# Editing an antibody against a Thermoactinomyces HPr protein

The target is an HPr family phosphocarrier protein from Thermoactinomyces: MKELRFQCKIPSRIPLEKMIQFVQKIDQFDSVILIQSQHTTINGRSLLGMCILATGLVNSQVTLLISGPDAQMVFEQMKDLLFEKAG

The starting antibody Fv, numbered sequentially along its heavy (H:) and light (L:) chains: VH: EVQLVESGGGVVQPGGSLRLSCVASGFTFSDHNMNWVRQAPGKGLEWVAFVSRFLGTKYYAESVRGRFTISRDDSKNTVFLQMDSLRPEDTAIYYCAKMSVPPSPDDPPESAFHWGQGTLVTVSS VL: QSALTQPASVSGSPGQSITISCTGTSSDLGKYTPVSWYRQHPGEAPKAIIFDDSKRPSGISNRFSGSKFGNTASLTISGLQAEDEADYYCAAKTFPGPWLFGGGTKVTVL

Predicted starting complex, target first:
């Protein structure tokens, strides 16, 4: 089991189409993405969770926690879809 | 005992249709992505279709896109492959397969990677 | 649509070690691409022998080992036995689309 932690920033706006694409793309992988703030953990496989992210956590610094056997591939394929480099 | 049992194969003319079924047992079916993989006589393995465990996200090989439809019914532990507009090159043994990572601790170890025995589809010209 | 290249055949004598290569482009088989290996005896369904490049499923002999360097994955069978005579396929977890197979390698035990 591989685990990766990565600091990133939620963009100021995330279109619904991008959230749907993200959830659909992660769905083919075995690893889980969790997006953690001080008070909230969002499951990256959940469209509802991603909608909460896009409304409640925009511009926030968050931690991406990716765990599973294909975690590195998930990171490389998913890192730039919705997230910005932490400043 | 982990089992994947395919059925629904047979002989069909070009342009015809078949519906394959794969019934699973011995593991928590809803926790697993499912695949169809085919093997033409004397040839290698070719991945055909995938359906995800949670959202039912579907992917297809380009050779079957628009003609085949994968689906799953978790209440019946079954994955399906609807094959329409069949061509002679679709002639193959069709396997139902789990090709993902090892299962949860509650599943048998062999359930992580398991293939059925296959069902033969023959499209006669 | 096979994009992974395997040798058509490999042979060895009992007790020897053999290695089967599986090569792809950087997009099909790269550093982070999980690779699996499947063995298929005549008339039987394929069986997984290696996953995640080098890990063995439960019940698979440690005579089978996997490795990956650059864009090439390798399966090594040590202590070759008659029962190892089979077809062997590599498979890469791809994106988009979850799997790509190699063309297969027939292993013959002399």
């Amino acid at each position: 089991m591989k685990e990766l932690r990565f600091q990133c920033k939620i963009p100021s706006r995330i279109p619904l189409e991008k959230m749907i694409q993200f959830v659909q793309k992660i769905d083919q992988f075995d690893s889980v993405i969790l997006i953690q703030s001080q008070h909230t953990t969002i499951n990256g496989r959940s469209l509802l969770g991603m909608c909460i992210l896009a409304t409640g956590l925009v511009n926030s610094q968050v931690t991406l926690l990716i765990s599973g056997p294909d975690a590195q591939m998930v990171f490389e394929q998913m890192k730039d879809l919705l997230f910005e480099k932490a400043g | 005992e982990v089992q994947l049992v395919e059925s629904g194969g047979g002989v069909v003319q070009p342009g015809g249709s078949l519906r394959l079924s794969c019934v699973a047992s011995g593991f928590t079916f809803s926790d697993h992505n499912m695949n169809w993989v085919r093997q033409a006589p004397g040839k290698g393995l070719e991945w055909v279709a995938f359906v995800s465990r949670f959202l039912g996200t579907k992917y297809y090989a380009e050779s079957v896109r628009g003609r085949f439809t994968i689906s799953r019914d978790d209440s019946k532990n079954t994955v399906f492959l609807q094959m329409d507009s069949l061509r002679p090159e679709d002639t193959a043994i069709y396997y139902c397969a789990k090709m993902s990572v090892p299962p949860s601790p509650d599943d048998p170890p062999e359930s992580a990677f398991h293939w059925g025995q296959g069902t033969l589809v023959t499209v006669s010209s | 649509q096979s994009a992974l290249t395997q040798p058509a055949s490999v042979s060895g004598s009992p007790g020897q070690s053999i290695t089967i290569s599986c090569t792809g482009t950087s997009s099909d088989l790269g550093k982070y691409t999980p690779v699996s290996w499947y063995r298929q005896h005549p008339g039987e369904a394929p069986k997984a022998i290696i996953f995640d490049d080098s890990k063995r499923p439960s019940g698979i002999s440690n005579r089978f080992s996997g490795s990956k360097f650059g864009n090439t994955a390798s399966l090594t069978i040590s202590g070759l036995q008659a029962e190892d005579e089979a077809d062997y396929y590599c498979a890469a977890k791809t994106f988009p689309g979850p799997w790509l197979f190699g063309g297969g390698t027939k292993v013959t035990v002399l």

All structures and binding outcomes here are predictions from modeled complexes, not measurements.

## 1. H:L55I/L:P98D

H:Leu55, in CDR-H2, rests against the target's Val23 and Asp27 (target residues carry no prefix). L:Pro98, in CDR-L3, has no lasting contact. Together the edits are predicted to destabilize the complex severely.

The variant cannot be placed reliably on the target, and either edit could be responsible. The starting design remains the parent sequence.

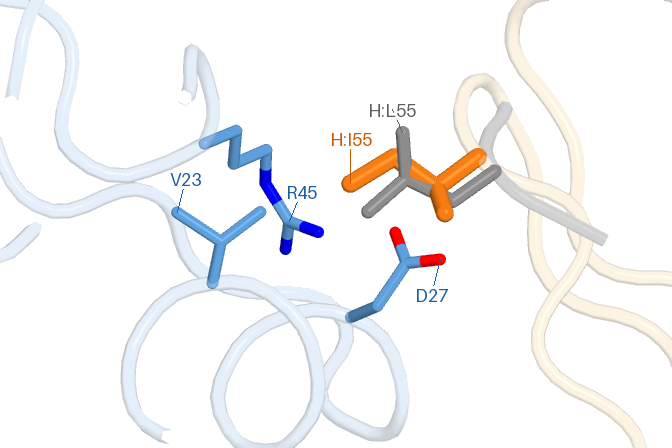
H:L55I near Val23, Asp27 and Arg45, with the old side chain gray, the new one orange and the target's residues blue. In every panel, a dashed line is a polar contact in that particular model; the discussion ignores those that don't recur across predictions.

## 2. H:V101T/L:G97I

H:Val101, in CDR-H3, leans on Pro69, while L:Gly97 in CDR-L3 makes no consistent contact. Predicted binding is essentially unaffected.

H:Thr101 only grazes Asp30, L:Ile97 does not engage the target, and L:Lys93 loses its salt bridge to Asp30. The position seems to tolerate a polar group of valine's size. Neither edit is kept.

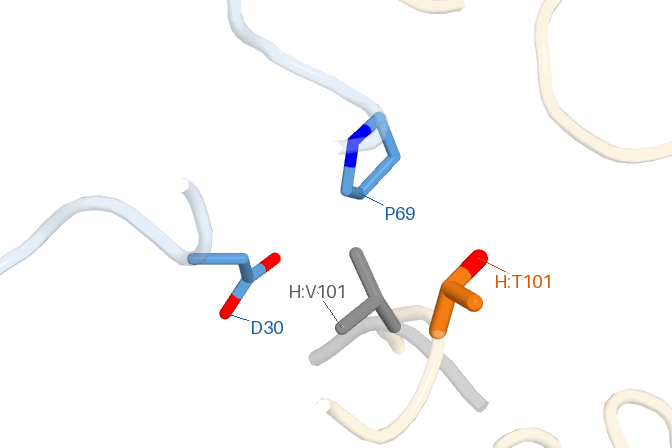
H:V101T with Asp30 and Pro69.

## 3. H:L55I/H:S100R

H:Leu55 covers Val23 and Asp27, and H:Ser100 in CDR-H3 hydrogen-bonds to Asp30. Introducing these edits lowers the predicted affinity.

No dependable binding mode emerges. Both variants containing H:Ile55 have fared poorly, so branching near the backbone may fit badly there, though arginine could also crowd the serine's site. The parent sequence stands.

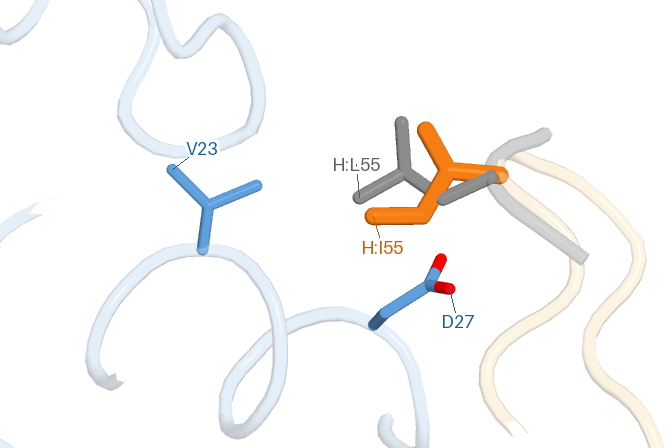
H:L55I with Val23 and Asp27.

## 4. H:L55Y/L:G97I

This variant puts an aromatic ring where H:Leu55 meets Val23 and Asp27, and again enlarges the noncontacting L:Gly97. The pair is expected to improve binding.

H:Tyr55 keeps the leucine's contacts and hydrogen-bonds to the backbone of Arg45 and Leu47, while its own backbone bonds to Asp27. The H:Phe54 backbone also engages Asp27, H:Arg53 bonds to the Phe29 backbone, and H:Thr57 trades Asp27 for the Gln24 backbone.

Tyrosine's reach and hydroxyl offer a plausible explanation, since L:Ile97 still makes no contact, but neither edit is tested alone. Both enter the parent sequence.

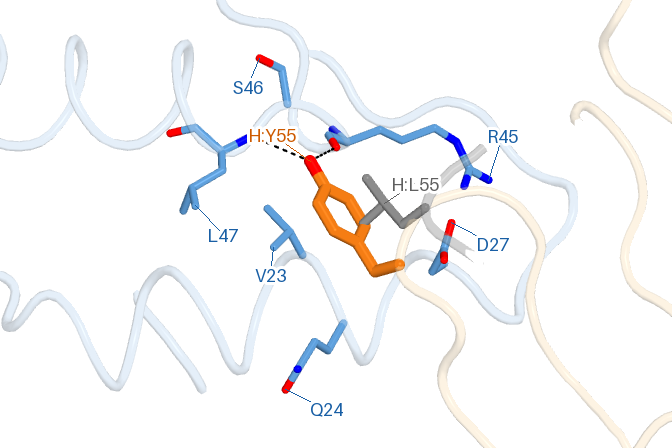
H:L55Y with Val23, Gln24, Asp27, Arg45 and Leu47.

## 5. H:Y55L/L:P96E

H:Tyr55 spans from the helix bearing Val23 and Asp27 to the backbone of Arg45 and Leu47. L:Pro96, in CDR-L3, just brushes Gln28. Relative to the parent sequence, modeled binding is about unchanged.

H:Leu55 holds only Asp27, L:Glu96 has no stable contact, and the neighbors' new backbone bonds disappear. However, H:Asn33 and H:Arg53 pick up Asp30, and H:Phe54 settles against Arg45, which may compensate. The edits are not adopted.

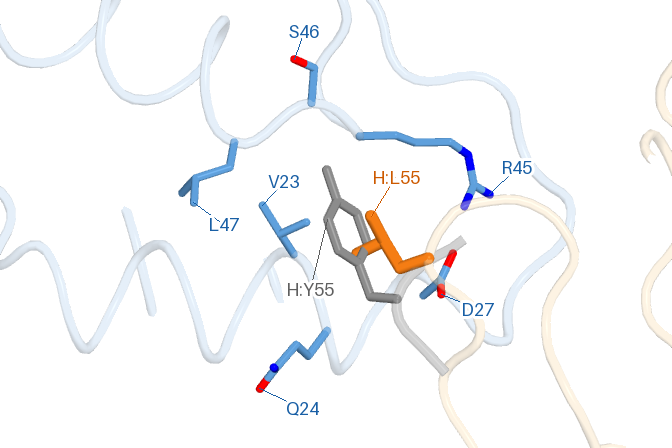
H:Y55L with Val23, Asp27, Arg45 and Leu47.

## 6. H:Y55L/L:P96S

H:Tyr55 again gives up its span from Val23 to Leu47, and L:Pro96, at the edge of Gln28, becomes serine. The complex is predicted to be about as stable as before.

H:Leu55 retains Asp27, H:Phe54 meets Arg45, H:Thr57 returns to Asp27, and L:Ser96 skims Lys25. CDR-H2 apparently has more than one workable arrangement, which cautions against crediting tyrosine alone for variant 4. The parent sequence stays.

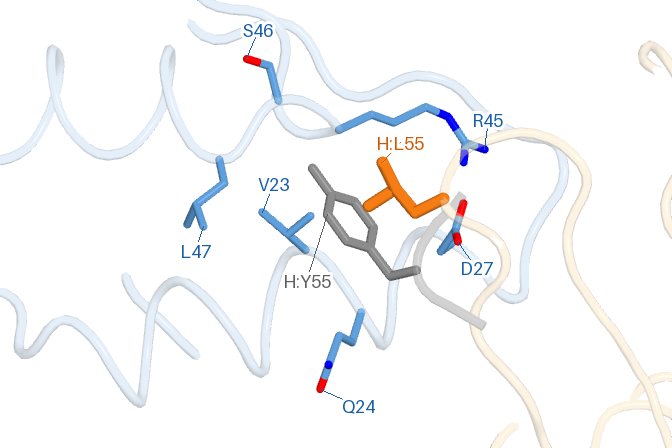
H:Y55L with Gln24, Asp27, Arg45 and Leu47.

## 7. L:T94L

L:Thr94, in CDR-L3, has only a glancing contact with Met73. With leucine here, predicted binding suffers.

L:Leu94 finds no regular partner, and the adjacent L:Phe95 loses Phe29. Across the interface, H:Phe54 and H:Thr57 lose their bonds to Asp27 and Gln24. The threonine may help set the loop's shape, so that replacing it shifts the whole fit. The edit is dropped.

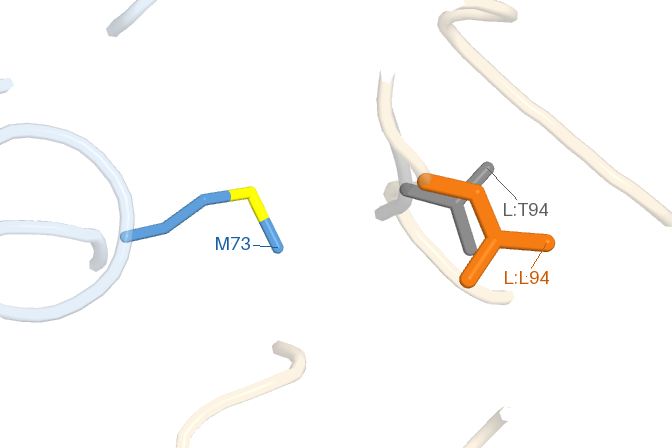
L:T94L with Met73.

## 8. H:Y55L/H:P109V

The reversal of H:Tyr55, which links Val23 and Asp27 to Arg45 and Leu47, now accompanies an edit to H:Pro109, a CDR-H3 residue with no persistent contact. Introducing them sharply decreases the computed affinity.

H:Leu55 lies against Gln24 and Asp27, and H:Val109 grazes Met1. H:Ser100 loses its bond to Asp30 as H:Asn33, H:Met99 and H:Val101 move onto that residue. Since leucine was tolerated in variants 5 and 6, suspicion falls on losing the proline, which may stiffen CDR-H3. Neither edit is retained.

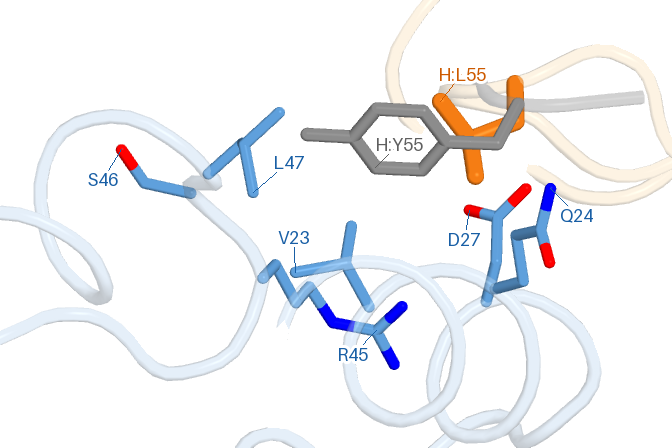
H:Y55L with Val23, Gln24, Asp27 and Arg45.

## 9. H:F50W/H:T57S

In CDR-H2, H:Phe50 sits against Gln28 and H:Thr57 hydrogen-bonds to the Gln24 backbone. These edits are expected to weaken binding.

H:Trp50 still meets Gln28, but H:Ser57 lets go of the target. The bonds from H:Arg53 to Phe29, H:Phe54 to Asp27 and H:Tyr55 to Leu47 also vanish. Either the larger ring or the missing methyl group could unseat the loop, and both edits are discarded.

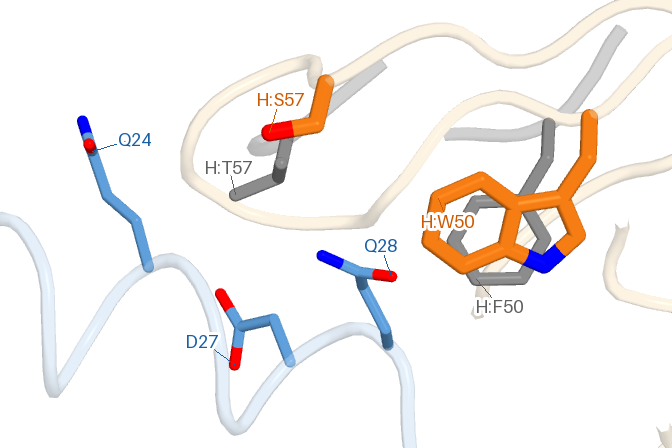
H:F50W/H:T57S with Gln24, Asp27 and Gln28.

## 10. H:D107E

H:Asp107, in CDR-H3, has no sustained contact with the target, and glutamate lengthens it while preserving its charge. Against the parent sequence, predicted binding improves.

H:Glu107 does not engage the target either. Instead, H:Arg53 gains a salt bridge to Asp30, and H:Pro103 nestles against Asp30 and Arg45. The effect looks indirect, perhaps a change in loop shape. The edit joins the parent sequence.

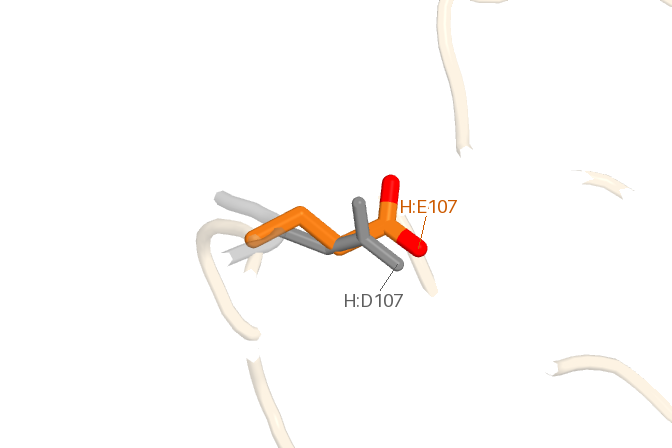
H:D107E, with no target residue close enough to draw.

## 11. H:N33R/L:Y32E

H:Asn33, in CDR-H1, lightly touches Asp27, Gln28 and Asp30. L:Tyr32, in CDR-L1, rests on Gln72. The predicted outcome is a strongly destabilized complex.

H:Arg33 bonds to the Gln28 backbone and forms a salt bridge with Asp30, but H:Ser100 and H:Pro103 lose that aspartate and H:Thr57 loses Gln24. L:Glu32 keeps Gln72 while bringing negative charge close to Glu76. Crowding, repulsion or both may outweigh the new salt bridge. The parent sequence is unchanged.

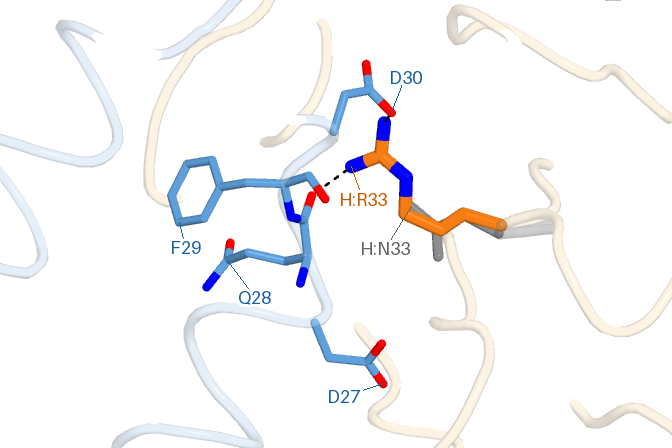
H:N33R with Asp27, Gln28 and Asp30.

## 12. H:Y55K/L:Y32W

H:Tyr55 covers Val23, Gln24 and Asp27 and bonds to the Arg45 backbone, while L:Tyr32 contacts Gln72. With both replaced, modeled binding suffers badly.

The variant has no trustworthy placement. Lysine may be unwelcome between hydrophobic Val23 and positive Arg45, or tryptophan may be too bulky in the light chain. Both tyrosines stay.

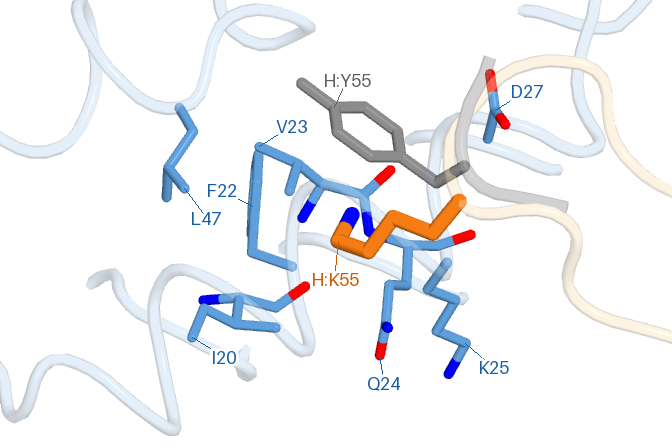
H:Y55K laid onto the parent sequence's pose, with Val23, Gln24, Asp27 and Leu47.

## 13. L:D52E

L:Asp52, in CDR-L2, lies against Pro69. Introducing glutamate leaves the predicted affinity about where it was.

L:Glu52 makes the same contact, suggesting room for an extra methylene but no benefit from it. The edit is not carried forward.

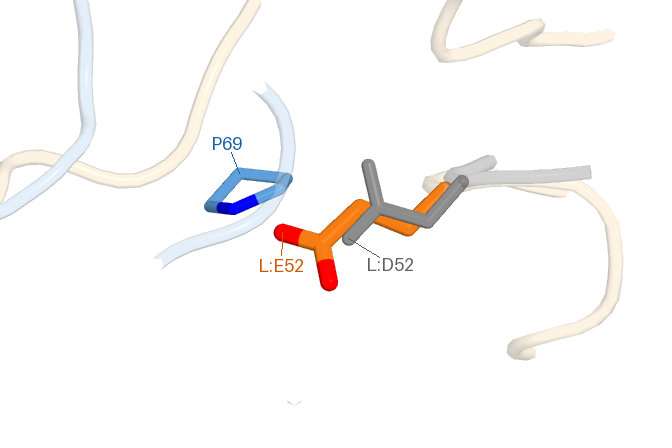
L:D52E with Pro69.

## 14. H:R53N/L:P96A

H:Arg53 bonds to the Phe29 backbone and pairs with Asp30, despite sitting near the like-charged Arg45. L:Pro96 brushes Gln28. The edits are expected to weaken binding greatly.

H:Asn53 has no consistent contact, and L:Ala96 skims Lys25. H:Tyr55 and H:Thr57 leave Gln24, and H:Phe54 swaps its Asp27 bond for contact with Arg45. Other replacements of L:Pro96 appeared tolerable, so losing arginine's reach and charge is the likelier cause. Neither edit survives.

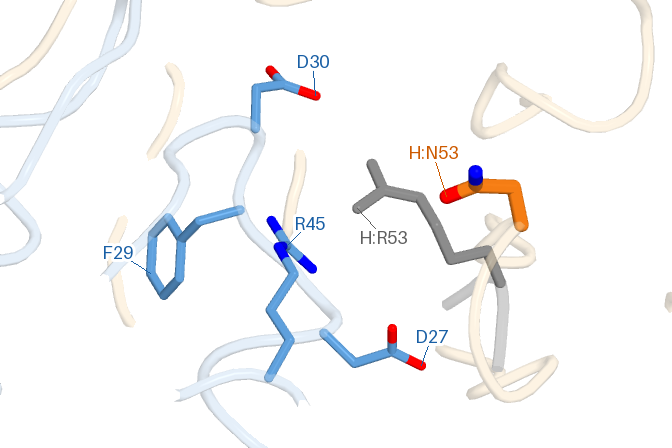
H:R53N with Asp27, Phe29, Asp30 and Arg45.

## 15. H:S52K/L:D52M

H:Ser52 fits against Asp27 and hydrogen-bonds to it, and L:Asp52 touches Pro69. Compared with the parent sequence, predicted binding deteriorates steeply.

Modeling yields no convincing complex. Lysine complements Asp27 in charge but may be too long for the serine's space, although the methionine could also contribute. The parent sequence holds.

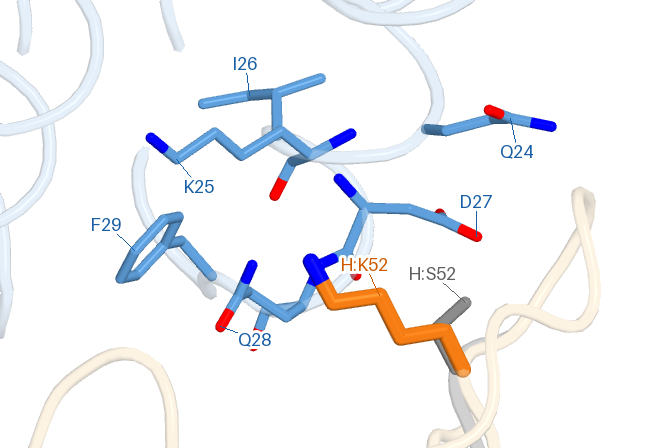
H:S52K laid onto the parent sequence's pose, with Gln24, Asp27 and Gln28.

## 16. H:D106S/L:T33A

Neither H:Asp106 in CDR-H3 nor L:Thr33 in CDR-L1 keeps regular contact with the target. Replacing both is predicted to stabilize the complex.

H:Ser106 remains uninvolved, and L:Ala33 just reaches Met73. L:Lys93 now also lies against Met73, and H:Thr57 against Gln24. The smaller alanine may allow a closer fit, or removing a negative charge may suit this acidic surface. Their contributions cannot be separated, and both enter the parent sequence.

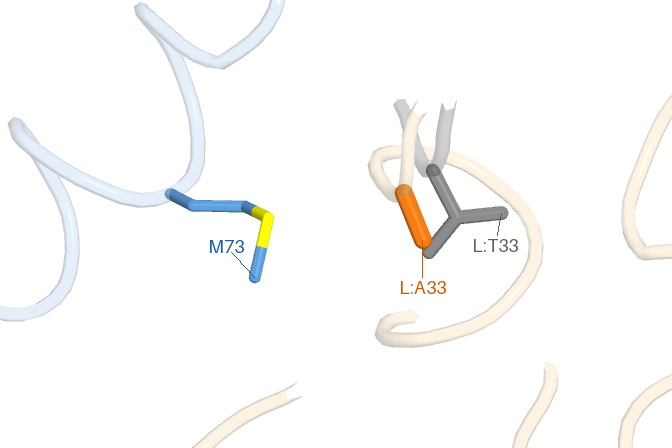
L:T33A with Met73.

## 17. H:Y55R

H:Tyr55 lies across Val23, Gln24 and Asp27 and bonds to the backbone of Arg45 and Leu47. With arginine in its place, computed binding suffers heavily.

H:Arg55 keeps Val23 and the Arg45 backbone and adds a salt bridge to Asp27. Yet H:Ser52 and H:Phe54 lose their bonds to Asp27, and H:Thr57 loses its bond to Gln24. Arginine seems to claim the aspartate at its neighbors' expense, so tyrosine stays.

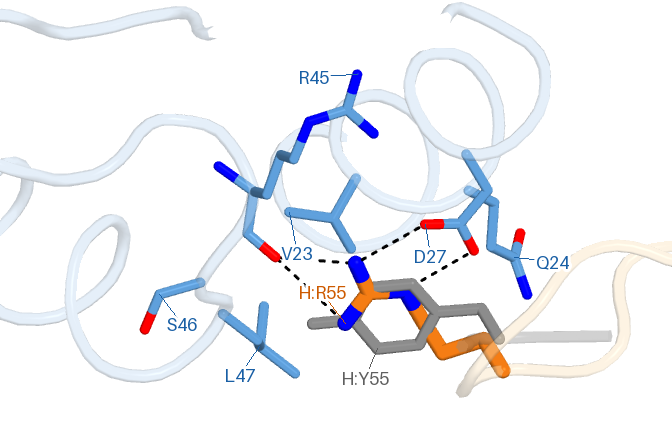
H:Y55R with Val23, Gln24, Asp27, Arg45 and Leu47.

## What this target wants

The best design is variant 16, which carries H:L55Y/H:D106S/H:D107E/L:T33A/L:G97I. It has a confidently modeled interface and is predicted to bind far better than the start.

Its sequence: VH: EVQLVESGGGVVQPGGSLRLSCVASGFTFSDHNMNWVRQAPGKGLEWVAFVSRFYGTKYYAESVRGRFTISRDDSKNTVFLQMDSLRPEDTAIYYCAKMSVPPSPSEPPESAFHWGQGTLVTVSS VL: QSALTQPASVSGSPGQSITISCTGTSSDLGKYAPVSWYRQHPGEAPKAIIFDDSKRPSGISNRFSGSKFGNTASLTISGLQAEDEADYYCAAKTFPIPWLFGGGTKVTVL

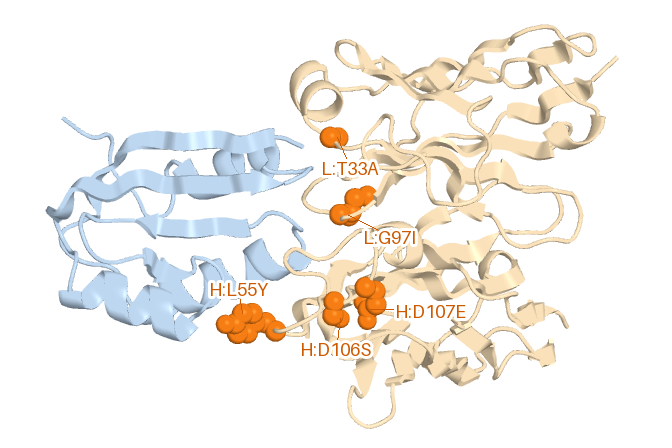
The final complex, with the target pale blue, the binder pale orange and side chains that differ from the start as orange spheres.

The predictions favor a close fit of CDR-H2 along the helix from Val23 to Gln28. Asp27 takes hydrogen bonds from the small H:Ser52 and from the loop's backbone, while H:Thr57 holds Gln24. Position H:55 suits tyrosine, with leucine a workable alternative. Gln28 is surrounded by the aromatic H:Phe50, H:Tyr59 and L:Phe95, though the last two were never varied.

Asp30 pairs with the long, positive H:Arg53 and L:Lys93, alongside the small polar H:Ser100 and the ring of H:Pro103. L:Lys93 also reaches Asp70 and Met73, and L:Tyr32 covers Gln72.

The predictions argue against adding positive residues simply because the target is acidic: every variant with a new lysine or arginine fares worse, though only H:Y55R is tested alone. They also disfavor leucine at L:94 and, less certainly, isoleucine at H:55, an acid facing Glu76, and the loss of H:Arg53 or H:Pro109. They do favor exploring modest edits just outside the direct contacts, such as H:D107E, that leave the bonds around Asp27 and Asp30 intact.